# Substitutions in a minibinder against a UspA domain protein

The site on this UspA domain-containing protein from Chloroflexota mixes nonpolar side chains with charged groups and backbone that can form hydrogen bonds. A binder has to cover the greasy parts while compensating the polar groups for any water it displaces.

Target sequence: MRILGCLDGTNSEQIQQAIATLVNNHEAVIGLIYVIDSGPRDEIGRKRSQLLRPLRASGQQEERIEAAEIAAAQDIFYEGKRGLAGAETLQRQGRPELEIVNTAAAWNADLIVIGTRSFQHLAPAIGPKSVGHVARFVLDHAPCPVLLVRPTDHHGFPIVR

Starting 63-residue minibinder: SNHVEVKIRVEGNTIPILFIAKESIKDKAADAIWEVLRAAKAVREENRGKEVPKVIMEAEYYN

Structure prediction before any mutation:
Amino acid sequence: MRILGCLDGTNSEQIQQAIATLVNNHEAVIGLIYVIDSGPRDEIGRKRSQLLRPLRASGQQEERIEAAEIAAAQDIFYEGKRGLAGAETLQRQGRPELEIVNTAAAWNADLIVIGTRSFQHLAPAIGPKSVGHVARFVLDHAPCPVLLVRPTDHHGFPIVR
Amino acid sequence: SNHVEVKIRVEGNTIPILFIAKESIKDKAADAIWEVLRAAKAVREENRGKEVPKVIMEAEYYN
């Protein structure tokens, strides 16, 4: 049984705990994916308007951003591997929704474990908009079952609408 | 109280499973989910290249 946990930079503990609870006494191959979201930067960096900006500071800033993103990815994986000894780390760069489903297929995932929302996008904990774009895309396109992990707090209760 | 709620969807049908976060109940709940995953894997492997029912599970962890 191959389980792919999807880390978003804010949910490492919740994903780790969900996988550890599910695996319990079973044997599993665990992979942890984190996607450095380069979509906005790729669009900006690839526009011809950047080729018309011969300022070296723009290129140096991009290099510093990439280095910081790589360092942050290491911290995210370190947190996600707590309690998941031997978990494989799968760093990707691109659009998270595409990289997750493509990696699940190539890695032969039997289960995707993903959060309902990113703390980078302030969405309601429950209700119609509680599932972010990435999770919804993964639910629609995954090559295997998906375990959707919701936040652990109760703010937003009782439901009034 | 600690518990996990799991919903399983197969072809638009939802099967609610409630787990109570006591150690003994948690183990039985994990075993049930594993059997669903094993069955889903077997169905995918037997039907490679064919469309199979989508399995979606939702879990909420309450501390």

Every structure and effect on binding described here was computed, and none was measured. Each trial made two substitutions in the current lead, meaning the best binder so far, so an outcome belongs to the pair.

## Trial 1: L37Q and Y61W

L37 sat in the binder's helix and Y61 in its third strand. Neither had assignable contacts, because the starting design lacked a reliable pose. The pair was predicted to be damaging and was dropped. The variant could not be placed reliably either, so contacts offered no explanation.

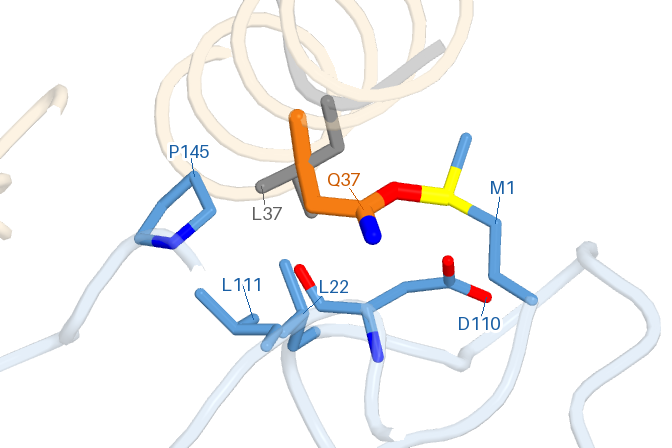
L37Q near target M1, L22, D110, L111 and P145, with the old side chain gray, the new one orange and target residues blue. In every panel, a dashed line is a polar contact in that particular model; the description keeps to bonds found in a majority of the models.

## Trial 2: V43F and K54R

Helix residue V43 and third-strand residue K54 likewise had no known partners. Their substitution was predicted to be advantageous, and the variant became the current lead. A defined pose emerged, with R54 lying against target D140 and hydrogen bonding to its backbone, while F43 made no consistent target contact. Arginine's long reach and multiple donors may have helped, though an indirect contribution from F43 remained possible.

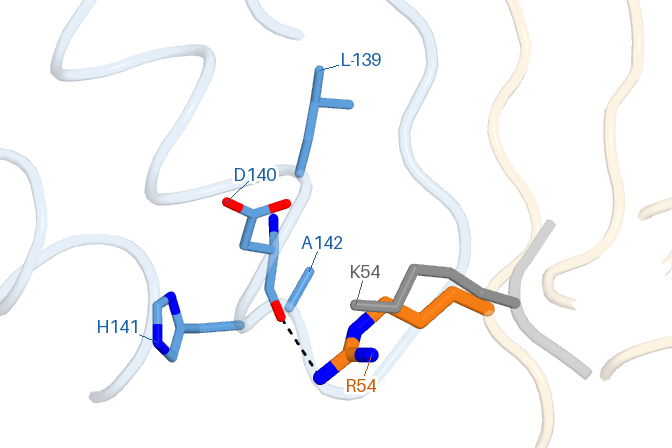
K54R beside target L139, D140, H141 and A142.

## Trial 3: R38A and R44E

In the helix, R38 touched target M1 and hydrogen bonded to target H26, while R44 formed a salt bridge with target D110. The substitutions were predicted to be severely damaging, and no dependable pose remained. Removing two positive charges and adding a carboxylate near an aspartate probably disfavored docking.

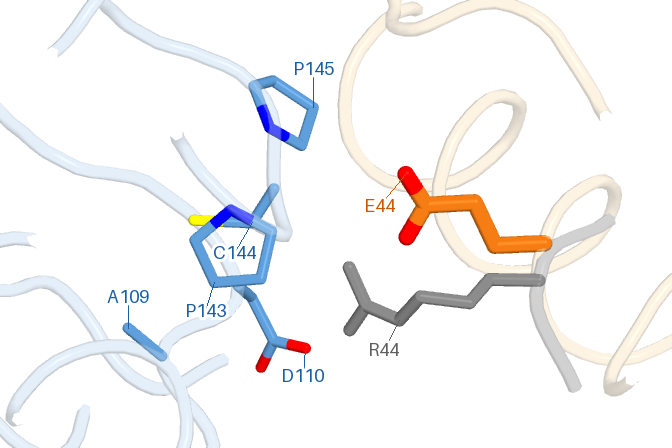
R44E with target D110, P143 and P145.

## Trial 4: L37F and E60P

L37 nestled against target M1, L111 and P145, and third-strand E60 met target R150. This pair was also predicted to be very damaging, leaving the binder's placement uncertain. Phenylalanine may have been too bulky, and proline, which lacks a backbone NH, could have distorted the strand.

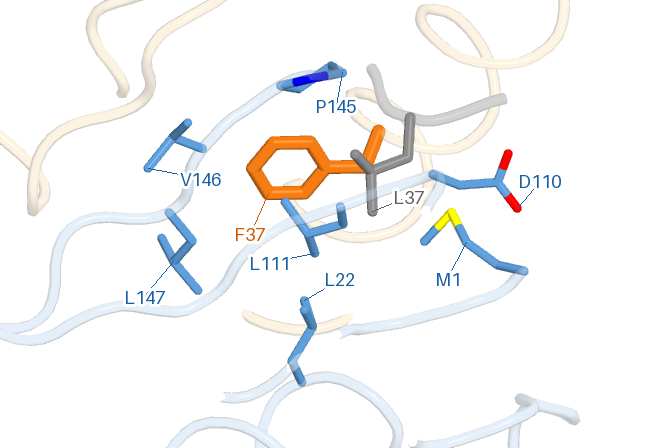
L37F among target M1, L22, L111, P145 and L147.

## Trial 5: K26H and L37Y

Helix residue K26 rested on target T21, and L37 on the nonpolar patch around target L111. The predicted effect was strongly damaging. No trustworthy contacts remained to inspect, but tyrosine's rigid ring and hydroxyl plausibly fitted the patch less well than leucine.

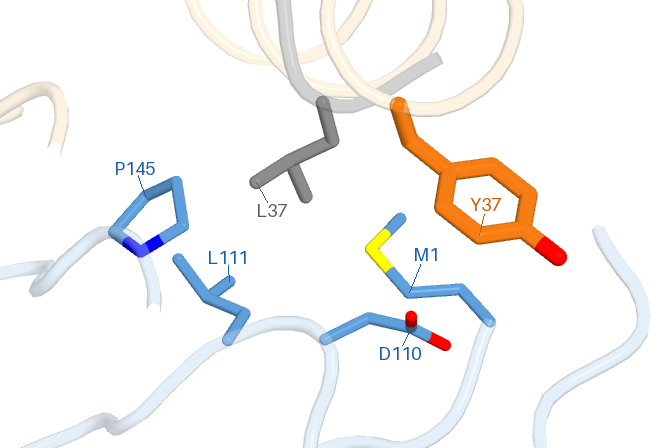
L37Y near target M1, D110, L111 and P145.

## Trial 6: W34F and R54K

From the helix, W34 touched target M1, L22, V23, H26 and A28 and hydrogen bonded to the L22 backbone. R54 engaged target D140. Replacing both was predicted to be damaging, and the pose became unreliable. Phenylalanine lacks tryptophan's ring NH, and lysine undid part of trial 2, so either could have been responsible.

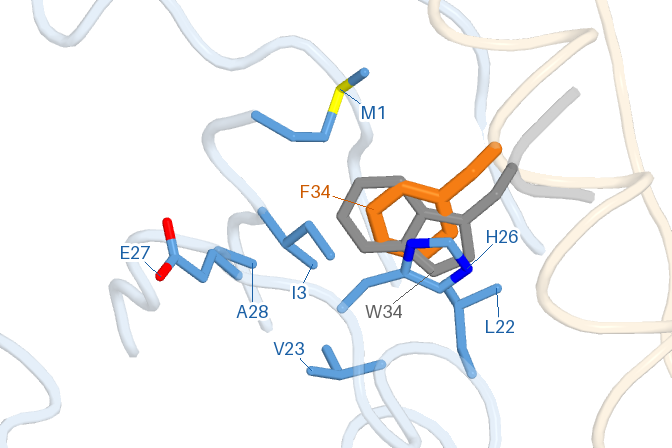
W34F with target M1, L22, V23, H26 and A28.

## Trial 7: Y61H and N63D

Y61 contacted target V149, whereas the binder's terminal N63 had no regular partner. The prediction was that this pair would be highly damaging. Docking became ambiguous, perhaps through reduced nonpolar contact or the added negative charge, although the old contacts hardly explained so large an effect.

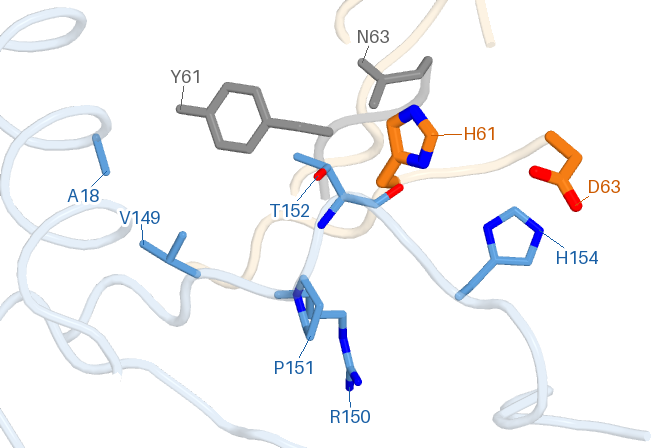
Y61H and N63D laid onto the earlier pose, near target V149, R150, T152 and H154.

## Trial 8: R38H and K41M

R38 reached target M1 and H26. One helical turn along, K41 touched target M1 and formed a salt bridge with target D110. The substitutions were predicted to be severely damaging, with no credible complex. Methionine keeps a long chain but cannot form an ion pair, so lost positive charge was a likely contributor.

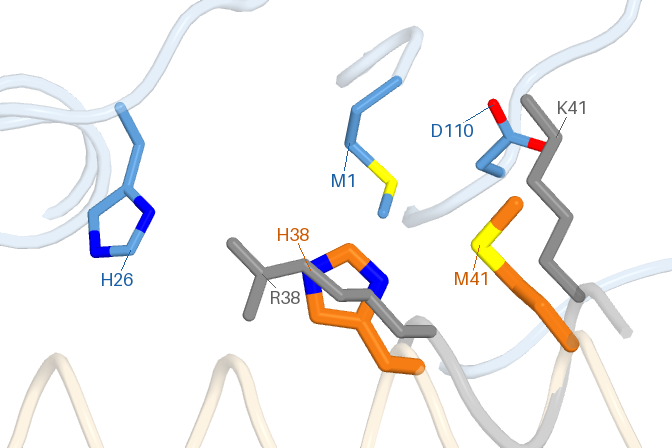
K41M and R38H beside target M1, H26 and D110.

## Trial 9: L37Y and A59G

L37 covered target M1, L111 and P145, while third-strand A59 made backbone hydrogen bonds with target L148 and R150. A strongly damaging effect was predicted, and the binder had no settled position. Glycine can make the same bonds, but its flexibility may have loosened the strand, adding to any crowding from tyrosine.

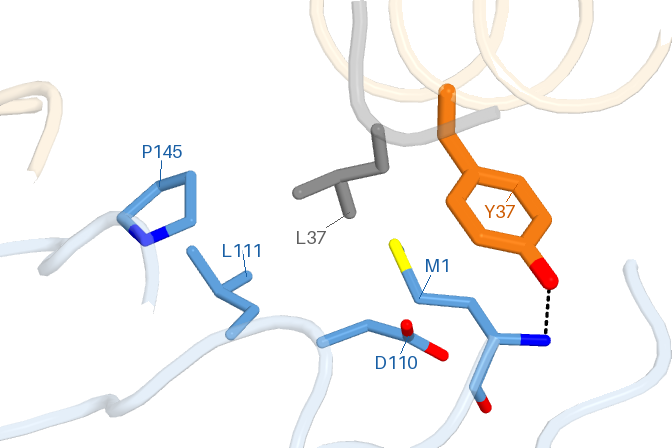
L37Y with target M1, D110, L111 and P145.

## Trial 10: K26N and Y61H

K26 lay against target T21, and Y61 against target V149. Together the substitutions were predicted to be damaging. The binder adopted a different pose, in which N26 only grazed target T21 and H61 had no persistent target contact. The smaller side chains may have supported the earlier arrangement less well.

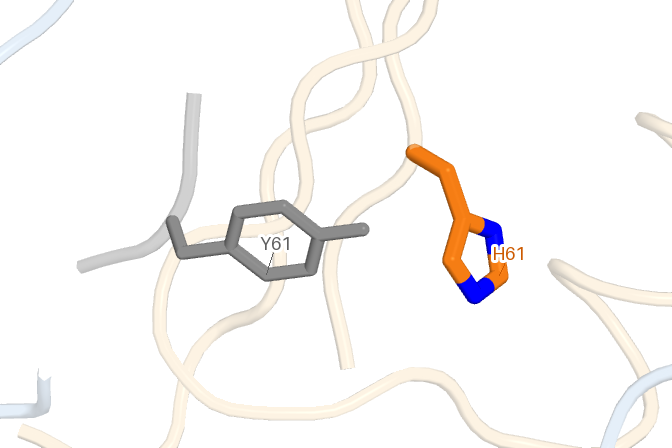
Y61H with the old binder laid onto the new pose, and no target residue close enough to draw.

## Trial 11: R44W and Y62R

R44 paired with target D110, and third-strand Y62 touched target H154. Exchanging them was predicted to be very damaging. No clear docking mode survived, possibly because a bulky neutral ring had replaced a flexible cation at position 44, though the change at 62 could also have mattered.

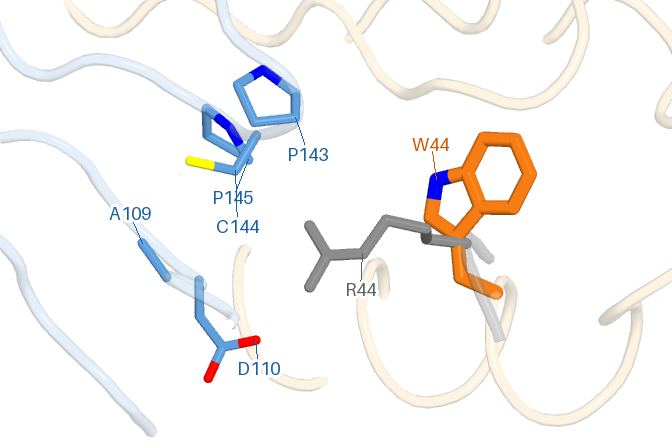
R44W near target D110, P143 and P145.

## Trial 12: A30T and W34Y

A30 and W34, a helical turn apart, both touched target L22, with W34 also bonding to its backbone. The pair came out as severely damaging in the prediction, and placement was unresolved. Branched threonine may have suited the helix poorly, and tyrosine probably could not reproduce the indole's shape and donor position.

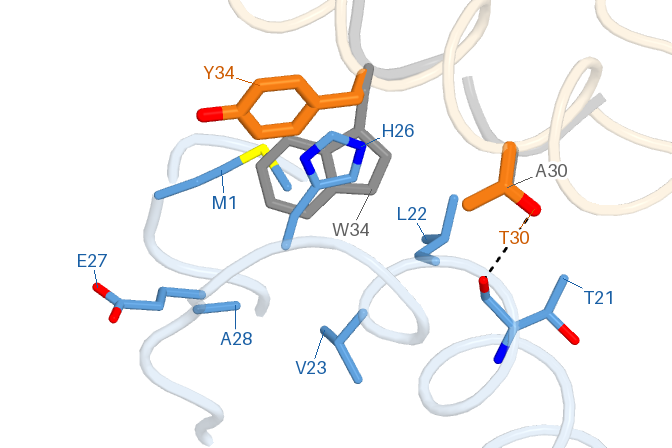
W34Y and A30T with target M1, T21, L22 and H26.

## Trial 13: R44E and E60Q

R44 bridged to target D110, while E60 leaned on target R150. These substitutions were predicted to be highly damaging and gave no reliable pose. Charge reversal at 44 was again a suspect, but neutralizing E60 could also have weakened attraction to the target's arginine.

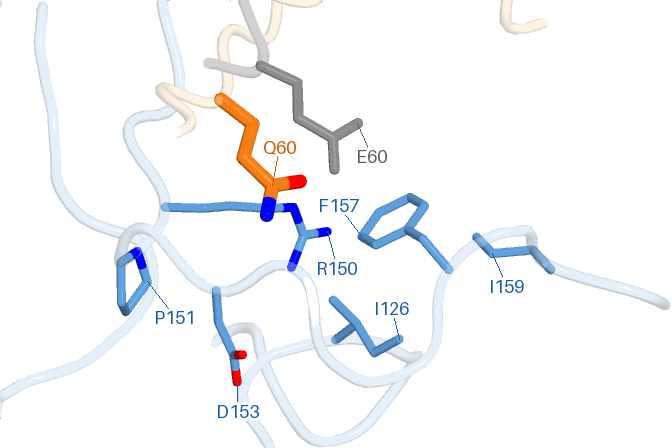
E60Q near target R150, P151, D153 and F157.

## Trial 14: R44V and M57H

R44 supplied its salt bridge to target D110. Third-strand M57 paired its backbone with target V146 and L148 and contacted target L147. The result was predicted to be strongly damaging, without a defined complex. Valine removed a charge and is a poor helix former, while polar histidine may have matched the target's leucine badly.

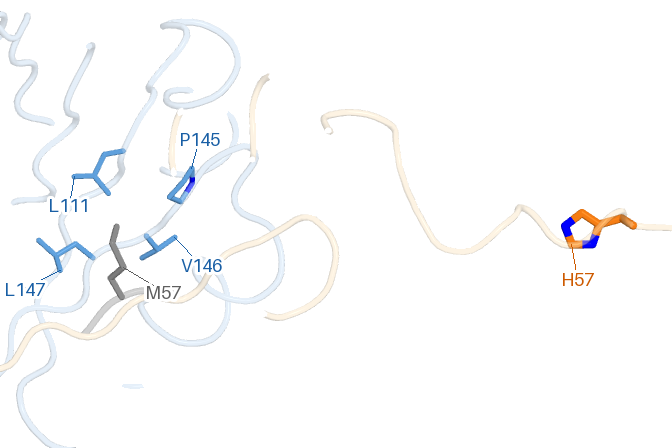
M57H laid onto the earlier pose, beside target L111, P145, V146 and L147.

## Trial 15: K26Q and E58V

K26 touched target T21, and third-strand E58 lay across target L148 and R150, forming a salt bridge with the latter. The pair was predicted to be damaging. Q26 and V58 kept the same neighbors, but the salt bridge disappeared, a plausible source of the penalty. Binder Y61 also traded target V149 for a backbone hydrogen bond to target T152, which binder Y62 now touched.

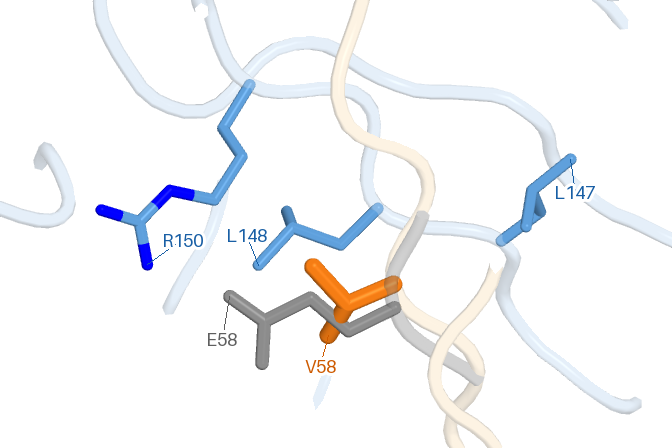
E58V with target L147, L148 and R150.

## Trial 16: W34M and V55I

W34 spanned the patch around target L22. Third-strand V55 touched target P145 and paired its backbone with target V146. A damaging effect was predicted, and the new contacts could not be established. As with phenylalanine and tyrosine, methionine may have been an inadequate stand-in for the broad, hydrogen-bonding indole.

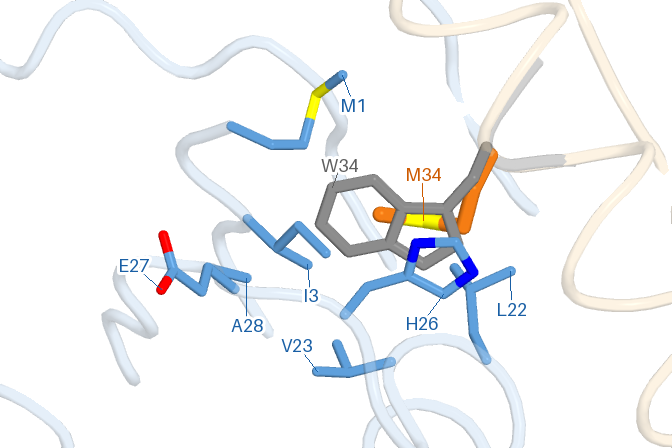
W34M among target M1, L22, V23, H26 and A28.

## Trial 17: P16Y and R44K

P16, in the second strand, had no consistent target contact, and R44 was paired with target D110. The substitutions were predicted to be strongly advantageous, and this variant replaced the trial 2 design as the current lead.

K44 hydrogen bonded to the backbone of target P143 in place of the salt bridge, while Y16 found no lasting target partner. Binder A30 gained contact with target T21, and binder I56 with target L148. Meanwhile, binder L37 lost target M1, and binder A59 lost its backbone bonds to target L148 and R150.

The salt bridge at 44 was therefore dispensable in this model, and a flexible cation may be what that position needs. Removing proline could also have improved the binder's own sheet, but the two effects were not separated.

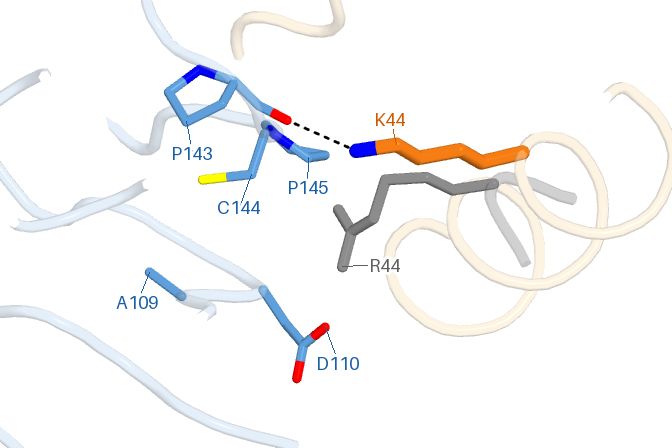
R44K beside target D110, P143 and P145.

## Trial 18: L37Y and R54D

L37 now rested on target L111 and P145, and R54 still bonded to the backbone of target D140. This pair was predicted to be severely damaging. Y37 touched target M1 and D110 instead, and binder K41 lost both of those partners, including its salt bridge. D54 merely brushed target A142. Tyrosine apparently displaced the lysine, while aspartate lacked arginine's reach and donors.

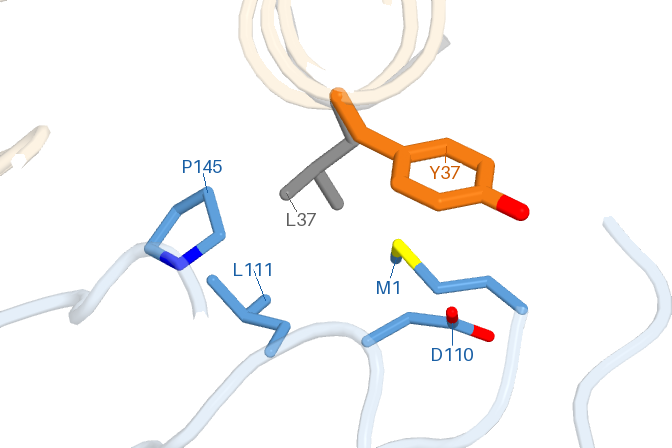
L37Y among target M1, D110, L111 and P145.

## Trial 19: D27G and V55I

Helix residue D27 hydrogen bonded to target N24, and V55 engaged target P145 and V146. The pair was predicted to be tolerated, with essentially no change, and was not carried forward. G27 lost the hydrogen bond, I55 preserved valine's contacts, and binder R54 gained contact with target H141 and a bond to the backbone of target A142. Either the lost bond mattered little or the gains offset it. In hindsight, W34M was the likelier culprit in trial 16.

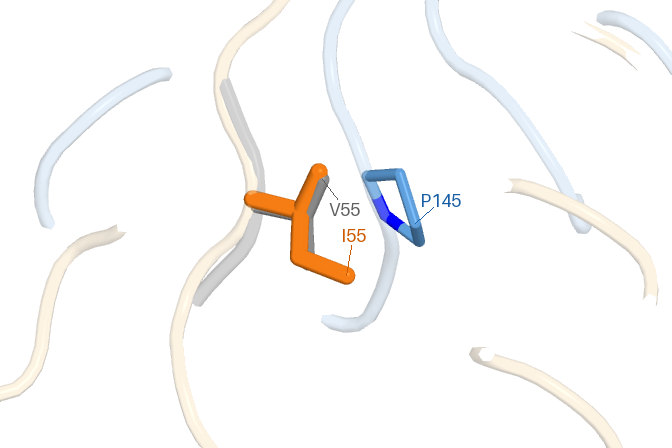
V55I next to target P145.

## The final design

The best design came from trial 17 and carried P16Y, V43F, R44K and K54R. Together these were predicted to be strongly advantageous over the start, with a confidently modelled interface.

Final sequence: SNHVEVKIRVEGNTIYILFIAKESIKDKAADAIWEVLRAAKAFKEENRGKEVPRVIMEAEYYN

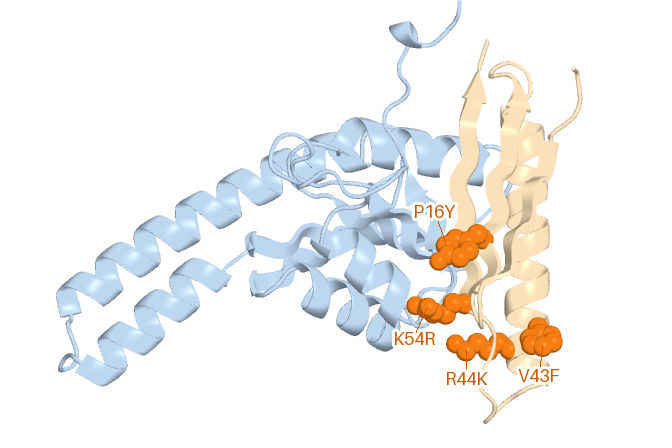
The final complex, with the target pale blue, the binder pale orange and side chains that differ from the start as orange spheres.

## What this target wants from a binder

The predictions favored a helix and a strand working together, although paired substitutions make each positional preference an inference. On the helix, small A30 and nonpolar I33 covered target L22, W34 added a broad ring and a bond to that residue's backbone, and compact L37 fitted target L111 and P145. Flexible cations bordered this patch, with K26 at target T21, K41 at target D110 and K44 at the backbone of target P143.

On the strand, nonpolar residues at 55 to 57 covered target L139, P145, L147 and L148, with backbone pairing to target V146 and L148. The favored flanking residues were arginine at 54, reaching the backbone of target D140, and glutamate at 58, pairing with target R150.

The predictions argued against replacing W34, putting aromatic or polar residues at 37, removing positive charge at 38, 41, 44 or 54, neutralizing the glutamates near target R150, and introducing proline or glycine into the pairing strand.